# Substitutions in a minibinder against a Bacillaceae DUF5370 family protein

The surface covered by the binder consisted of several strands and a loop that carried neighbouring leucines, with charged and aromatic side chains along the strands. It belonged to a DUF5370 family protein from Bacillaceae, and the binder was a helical miniprotein of 93 residues.

Target sequence: MGAIEQGGYRFEPEYSVLLQKGGLHVYKHGEFLEEIEFTFEGNSPNPEQLEQLVNSYLENHSHDDESFGQ

Starting binder: PPPSPLYYPEKFKVIDLLAEIAYNLQNGNNEAAAELLAELKEVLSELSPEDVRAMLEEIRRVARERKEKEEDEEEREVLEYFIDVIEYILAAA

The predicted pose of the binder on its target:
């Protein structure tokens, strides 16, 4: 599954069809920060669902941006 | 620096191996299941025993929750094998 790079973060989704559960792995500057757990139905997560998770994460973390020099 | 991740990149590889073992057990392919179990143990050997236990306990919890919701009897059976393999590994540690 390809990585999604947005807002200075890198998002790598992984999932299990058997468990109907996945994890969106969040990295910044190559450092793992956390896993965002999610559920889904069918053979894979809906791409729109993944976009929503990414956007929600960025919305919650855009207020804490301490990066300078960008 | 808060992340002390219990969630390694190997977690979903471990889940996939467990699922494959479970499907082979359901289908009576015991030799294939044993070979996959050996592969799983090799993957787990790259993690500390503490991390292995924590990861497997989490995976077991998720699988139990999934089984409780699953209405398809075939899929419930696969989940039972999935959980049994985890319990086998945890008991051997």
């Amino acid at each position: 599954m390809g990585a999604i790079e947005q807002g200075g973060y890198r998002f790598e989704p992984e999932y299990s069809v058997l468990l109907q559960k996945g994890g969106l792995h969040v990295y910044k500057h190559g450092e793992f920060l956390e896993e965002i757990e999610f559920t889904f139905e069918g053979n894979s997560p809906n791409p729109e669902q993944l976009e929503q998770l990414v956007n929600s994460y960025l919305e919650n973390h855009s207020h804490d941006d301490e990066s300078f020099g960008q | 620096p808060p992340p002390s991740p219990l969630y390694y990149p190997e977690k979903f590889k471990v889940i996939d191996l467990l699922a494959e073992i479970a499907y082979n057990l359901q289908n009576g392919n015991n030799e294939a299941a044993a070979e996959l179990l050996a592969e799983l143990k090799e993957v787990l050997s790259e993690l500390s025993p503490e991390d292995v236990r924590a990861m497997l306990e989490e995976i077991r919890r998720v699988a139990r929750e999934r089984k409780e919701k699953e209405e398809d009897e075939e899929e419930r059976e696969v989940l039972e094998y999935f959980i049994d393999v985890i319990e086998y590994i945890l008991a051997a540690a």

All structures and binding changes described here came from computational prediction, and none was measured. Each mutant carried one substitution and was compared with the parent sequence, meaning the best design up to that point.

## Leucine 79 to isoleucine

The complex with the leucine 79 to isoleucine mutant was predicted to hold together about as tightly as that of the parent sequence. In binder helix 4, both isomers packed against Leu18 in the target's loop, so the branching of the side chain seemed to matter little. Leucine was retained.

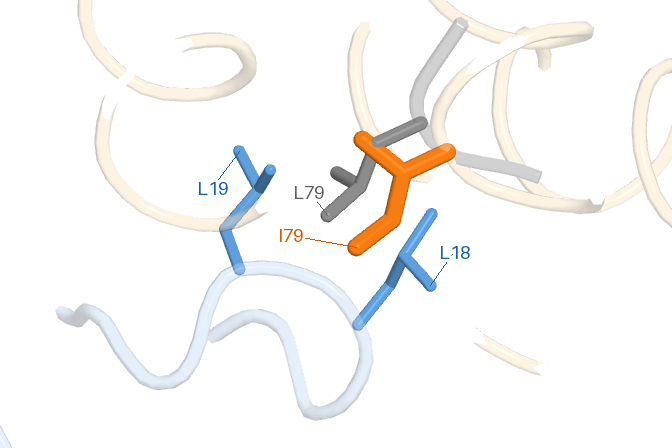
Leucine 79 to isoleucine beside target Leu18 and Leu19, with the old side chain gray, the new one orange and target residues blue. These views use one predicted model apiece and draw its polar contacts as dashes; the text goes by what most predictions agree on, which may be fewer bonds.

## Tyrosine 7 to asparagine

Introducing asparagine in place of tyrosine 7 lowered the binder's predicted affinity. The tyrosine, in helix 1, had rested against target Glu35, whereas asparagine made no lasting contact. The shorter side chain probably could not replace the ring's reach and packing surface, and tyrosine stayed.

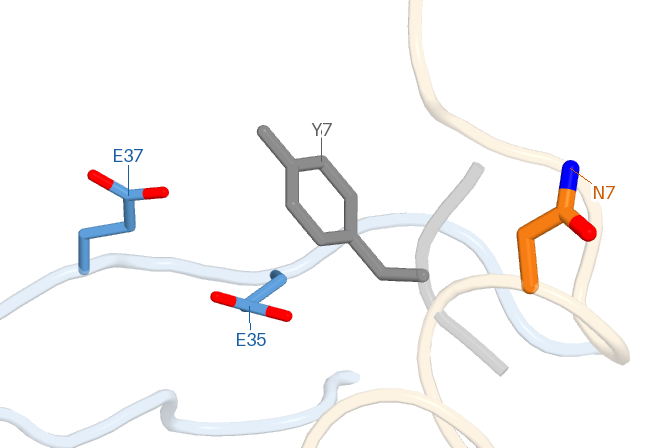
Tyrosine 7 to asparagine, with target Glu35 and Glu37.

## Phenylalanine 12 to tyrosine

With phenylalanine 12 changed to tyrosine, computed affinity held steady. The phenylalanine, in helix 1, lay against target Glu14, Tyr15, Gly22 and Gly23. Tyrosine kept most of that packing, reached target Ser16 and hydrogen-bonded to the backbone of both glycines. Those bonds may only have repaid the cost of removing water from the hydroxyl, and the substitution was not adopted.

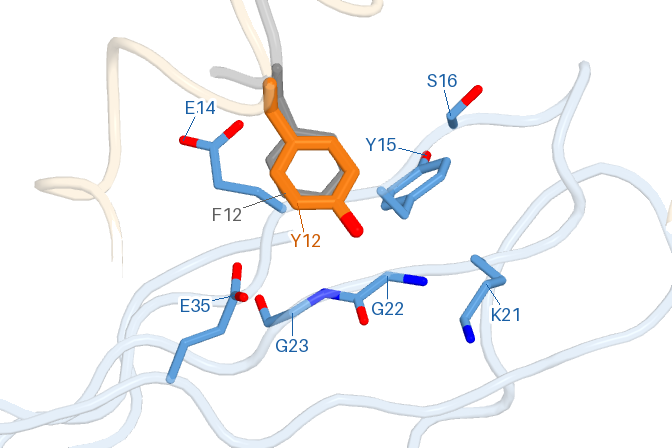
Phenylalanine 12 to tyrosine among target residues including Glu14, Tyr15, Ser16, Gly22 and Gly23.

## Phenylalanine 82 to tyrosine

Changing phenylalanine 82 to tyrosine in helix 4 had a neutral influence on modelled binding. Either ring packed against target Leu18 and Leu19, and the hydroxyl found no polar partner on the target. Binder Phe12 also gained contact with target His25, without evident benefit. The parent sequence stood.

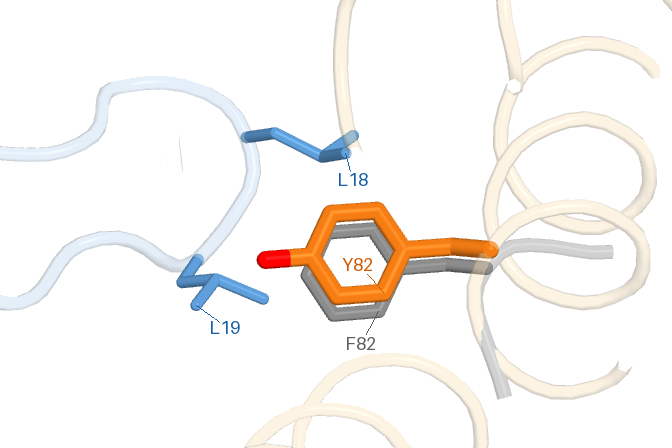
Phenylalanine 82 to tyrosine next to target Leu18 and Leu19.

## Proline 5 to alanine

The binder with proline 5 changed to alanine was a predicted hit comparable to the parent sequence. Proline, early in helix 1, had only grazed target Phe32, and alanine formed no persistent contact. There was apparently little to lose, and proline remained.

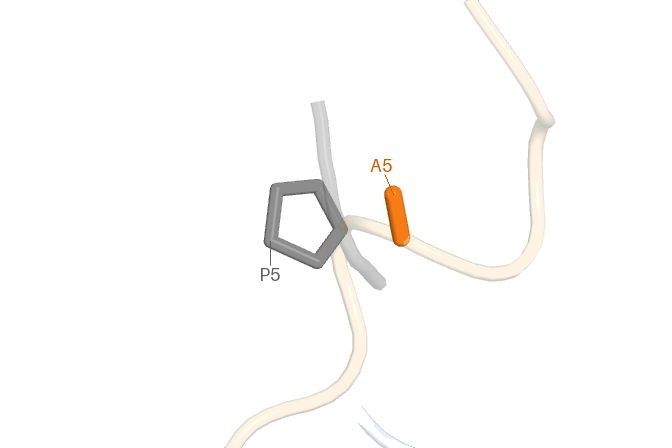
Proline 5 to alanine, with the old binder laid onto the new pose and no target residue near enough to draw.

## Phenylalanine 12 to aspartate

The affinity of the phenylalanine 12 to aspartate mutant was estimated to be far lower than that of the parent sequence. It could not be placed reliably on the target, so its contacts were unknown. Glycines leave room for a ring to lie close to a strand, and aspartate likely gave up that packing while bringing negative charge near target Glu14. The mutant was discarded.

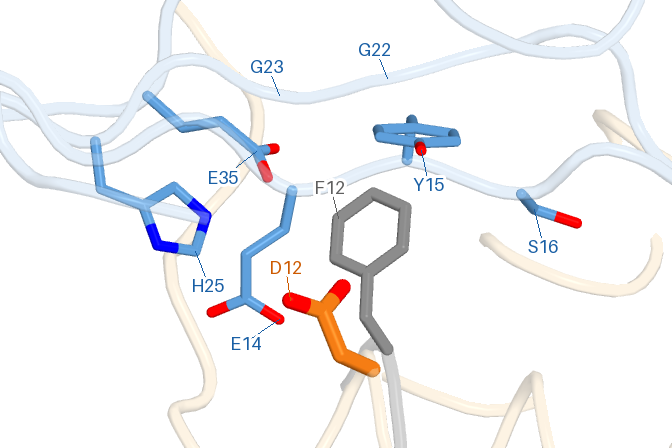
Phenylalanine 12 to aspartate, laid onto the earlier design's pose, with target residues including Glu14, Tyr15, Gly22 and Gly23.

## Alanine 63 to methionine

The alanine 63 to methionine mutant was predicted to form a far weaker complex than the parent sequence. Alanine, in helix 3, had just brushed target Leu19, and the mutant yielded no trustworthy binding arrangement. Methionine may have crowded the target's loop or the binder's own helices, since a light contact need not mean spare room. Alanine was kept.

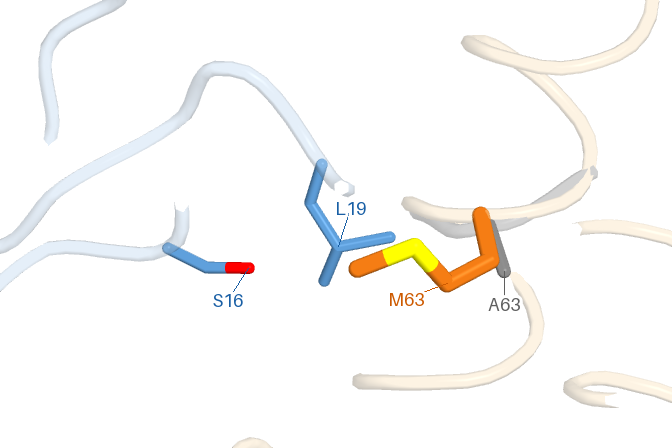
Alanine 63 to methionine, laid onto the earlier design's pose, with target Ser16 and Leu19.

## Valine 62 to methionine

Introducing methionine in place of valine 62 raised predicted affinity. Both residues packed from helix 3 against target Leu19 and Lys21, but the longer, flexible methionine plausibly fitted better over the leucine and the lysine's hydrocarbon stem. Elsewhere, binder Glu65 gained a salt bridge to target Lys21, and binder Tyr7 met target His25. This mutant became the parent sequence.

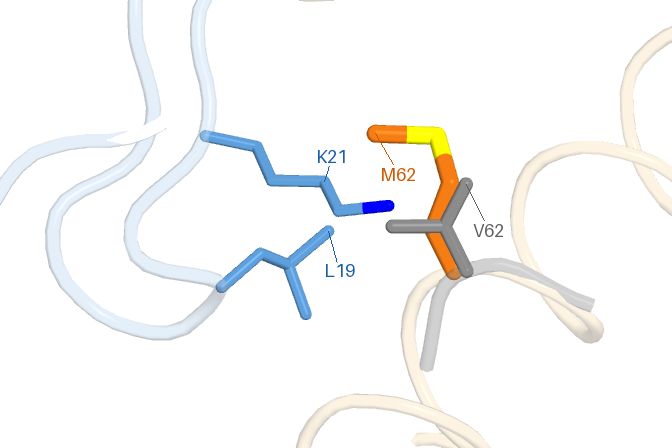
Valine 62 to methionine beside target Leu19 and Lys21.

## Proline 5 to lysine

With proline 5 changed to lysine, the modelled affinity stayed level. Neither residue made a sustained contact with the target in this background. A positive charge presumably needed an acidic partner within reach to be useful, and the lysine was not carried forward.

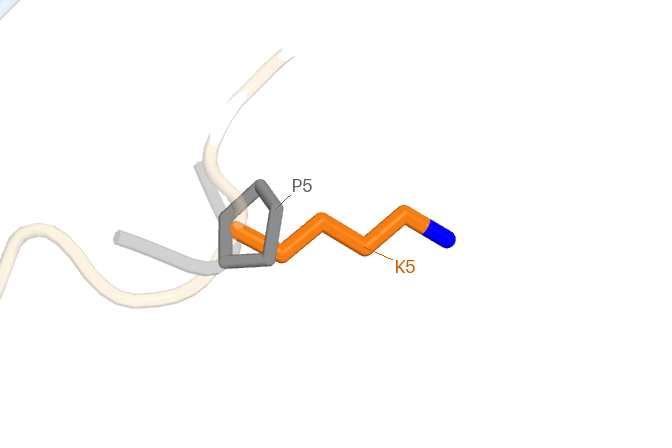
Proline 5 to lysine, with no target residue close enough to be drawn.

## Arginine 66 to glutamine

Changing arginine 66 to glutamine in helix 3 favored binding in the prediction. Glutamine packed against target Leu19 and Gln20, as arginine had. Meanwhile binder Arg61 formed a salt bridge with target Glu37, and binder Glu65 packed against target Lys21, although it also approached the like-charged Glu37.

Arginine had made no salt bridge to the target, so a smaller, neutral side chain may have suited these uncharged partners better. Gln66 joined Met62 in the parent sequence.

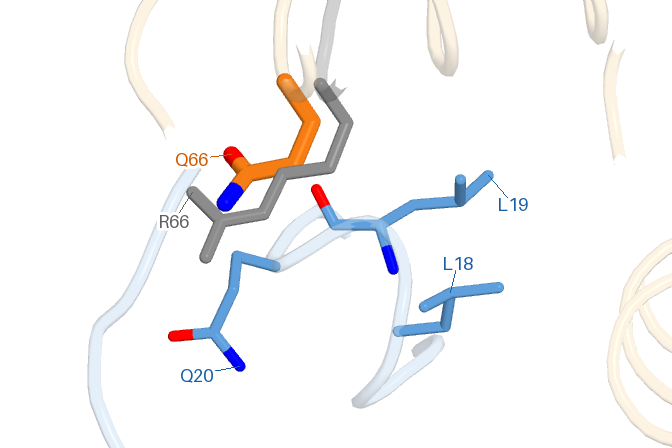
Arginine 66 to glutamine, with target Leu18, Leu19 and Gln20.

## Glutamate 65 to leucine

The binder with glutamate 65 changed to leucine was a weaker predicted hit than the parent sequence. Glutamate, in helix 3, had packed against target Lys21 and paired with its charge, while lying near target Glu37. Leucine made no stable contact.

Binder Lys11 replaced Arg61 as the salt-bridge partner of target Glu37, and binder Phe12 lost contact with target His25. These shifts, or a poorly accommodated hydrophobic group, could have contributed to the decline. Glutamate was retained.

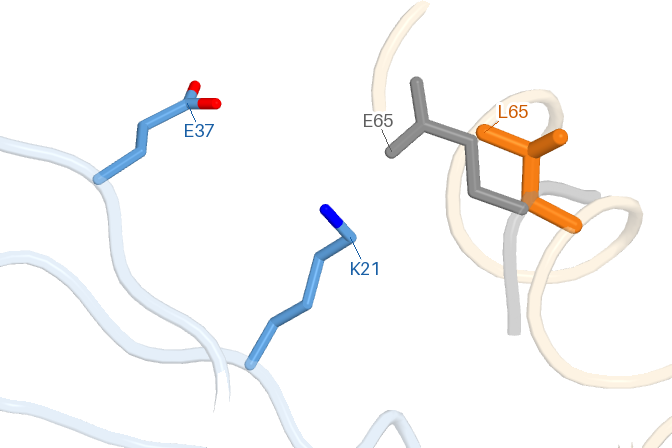
Glutamate 65 to leucine near target Lys21 and Glu37.

## Proline 9 to isoleucine

The affinity of the proline 9 to isoleucine mutant was estimated to be higher than that of the parent sequence. Proline had made no consistent contact from helix 1, whereas isoleucine packed against target Phe32. Binder Tyr8 gained a backbone hydrogen bond to target His25 and packing against target Phe32 and Glu35. Binder Tyr7 left target His25 and Phe32, and binder Phe12 also left His25.

Besides adding hydrophobic surface, isoleucine restored a backbone amide hydrogen, which may have let the helix settle differently. The substitution was carried forward.

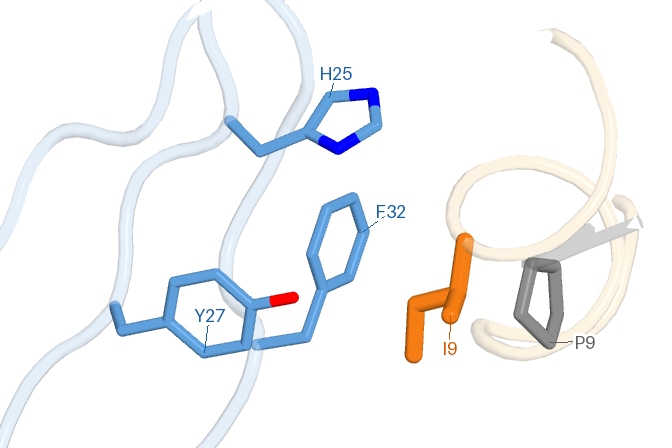
Proline 9 to isoleucine, with target His25, Tyr27 and Phe32.

## Glutamate 65 to glycine

The glutamate 65 to glycine mutant was predicted to bind about as tightly as the parent sequence. Glycine gave up the salt bridge to target Lys21 and made no contact in its place, so that bridge appeared dispensable here. Its loss alone was therefore a doubtful explanation for the leucine result, though the two mutants had different parent sequences. Glutamate stayed.

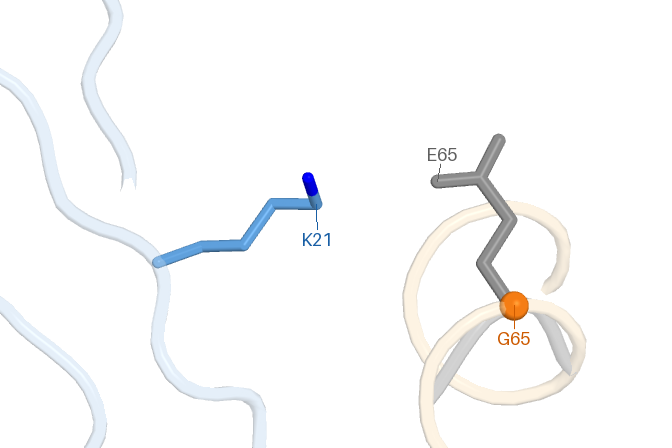
Glutamate 65 to glycine beside target Lys21.

## Valine 78 to leucine

Introducing leucine in place of valine 78 left computed affinity essentially unchanged. Both packed from helix 4 against target Leu18, while binder Glu75 lost its contact with that residue. The larger side chain may simply have redistributed the packing, and valine was kept.

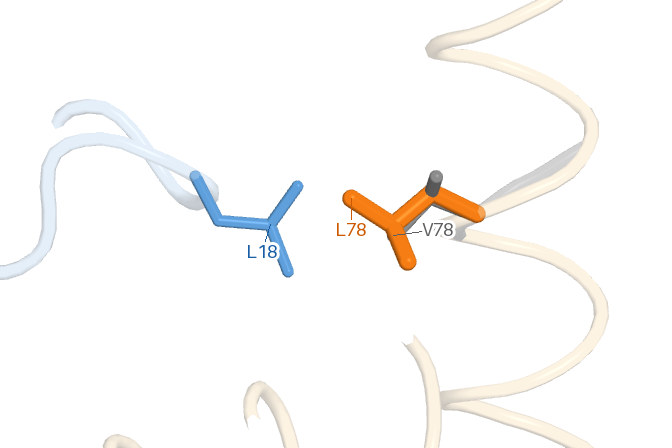
Valine 78 to leucine next to target Leu18.

## Leucine 79 to phenylalanine

With leucine 79 changed to phenylalanine, predicted affinity held steady. The ring packed against target Leu18 as leucine had, and binder Glu75 again lost that contact. The site seemed to accept somewhat more hydrophobic bulk without rewarding it, so the parent sequence was unchanged.

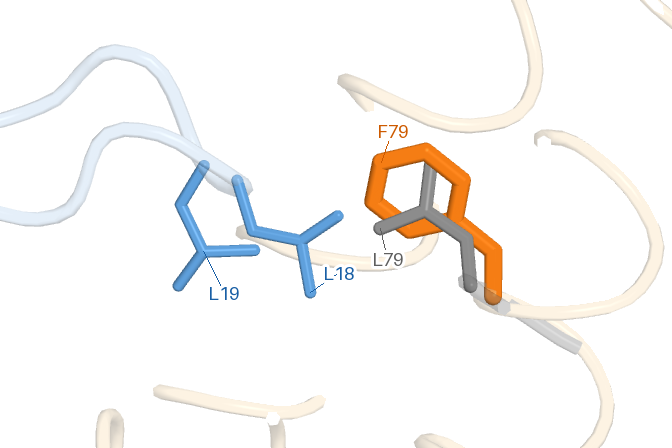
Leucine 79 to phenylalanine, with target Leu18 and Leu19.

## Leucine 79 to tryptophan

Changing leucine 79 to tryptophan disfavored modelled binding. Tryptophan reached target Leu19 as well as Leu18, but binder Glu75 and Val78 lost contact with Leu18, and binder Gln66 with target Gln20. Since isoleucine and phenylalanine had been tolerated, the double ring was probably large enough to push its neighbours off the loop. It was not adopted.

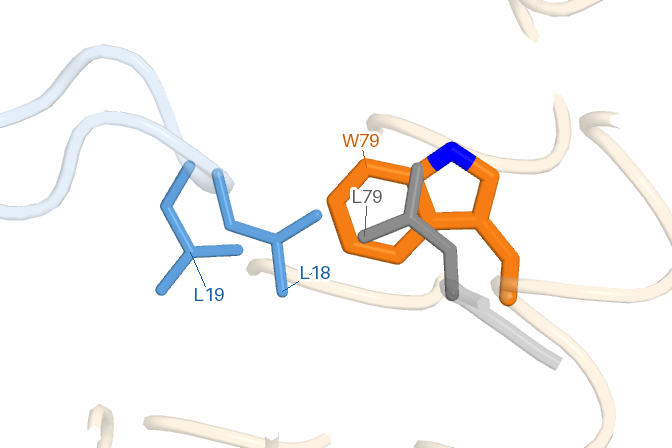
Leucine 79 to tryptophan, with target Leu18 and Leu19.

## What this target wanted from a binder

The best design combined valine 62 to methionine, arginine 66 to glutamine and proline 9 to isoleucine. Its interface was modelled with confidence, and it was predicted to bind far better than the starting binder.

Final binder: PPPSPLYYIEKFKVIDLLAEIAYNLQNGNNEAAAELLAELKEVLSELSPEDVRAMLEEIRRMAREQKEKEEDEEEREVLEYFIDVIEYILAAA

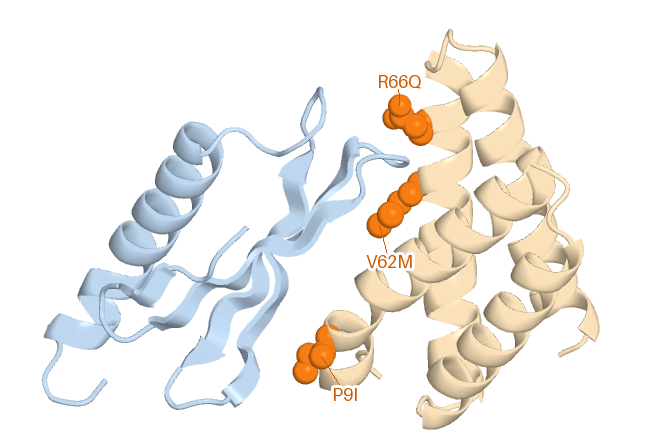
The whole final complex, with the target pale blue, the binder pale orange and the side chains that differ from the start as orange spheres.

The predictions favored a close hydrophobic fit around target Leu18 and Leu19. Binder Val78, Leu79 and Phe82 covered Leu18, while Ile15, Met62 and Phe82 met Leu19. Methionine was preferred to valine at binder position 62, and neutral glutamine to arginine at 66. Positions 78, 79 and 82 accepted modest changes in shape without gain.

Along the strands, the predictions favored phenylalanine or tyrosine at binder position 12, over target Gly22 and Gly23, and isoleucine at 9, against target Phe32. Binder Tyr8 and the salt bridge from binder Lys11 to target Glu35 completed that side, though neither was tested by substitution. Position 5 tolerated both changes tried, and the salt bridge from position 65 appeared optional.

The substitutions to avoid, according to the predictions, were above all aspartate at binder position 12 and methionine at 63, followed by tryptophan at 79, leucine at 65 and, at least in the starting design, asparagine at 7.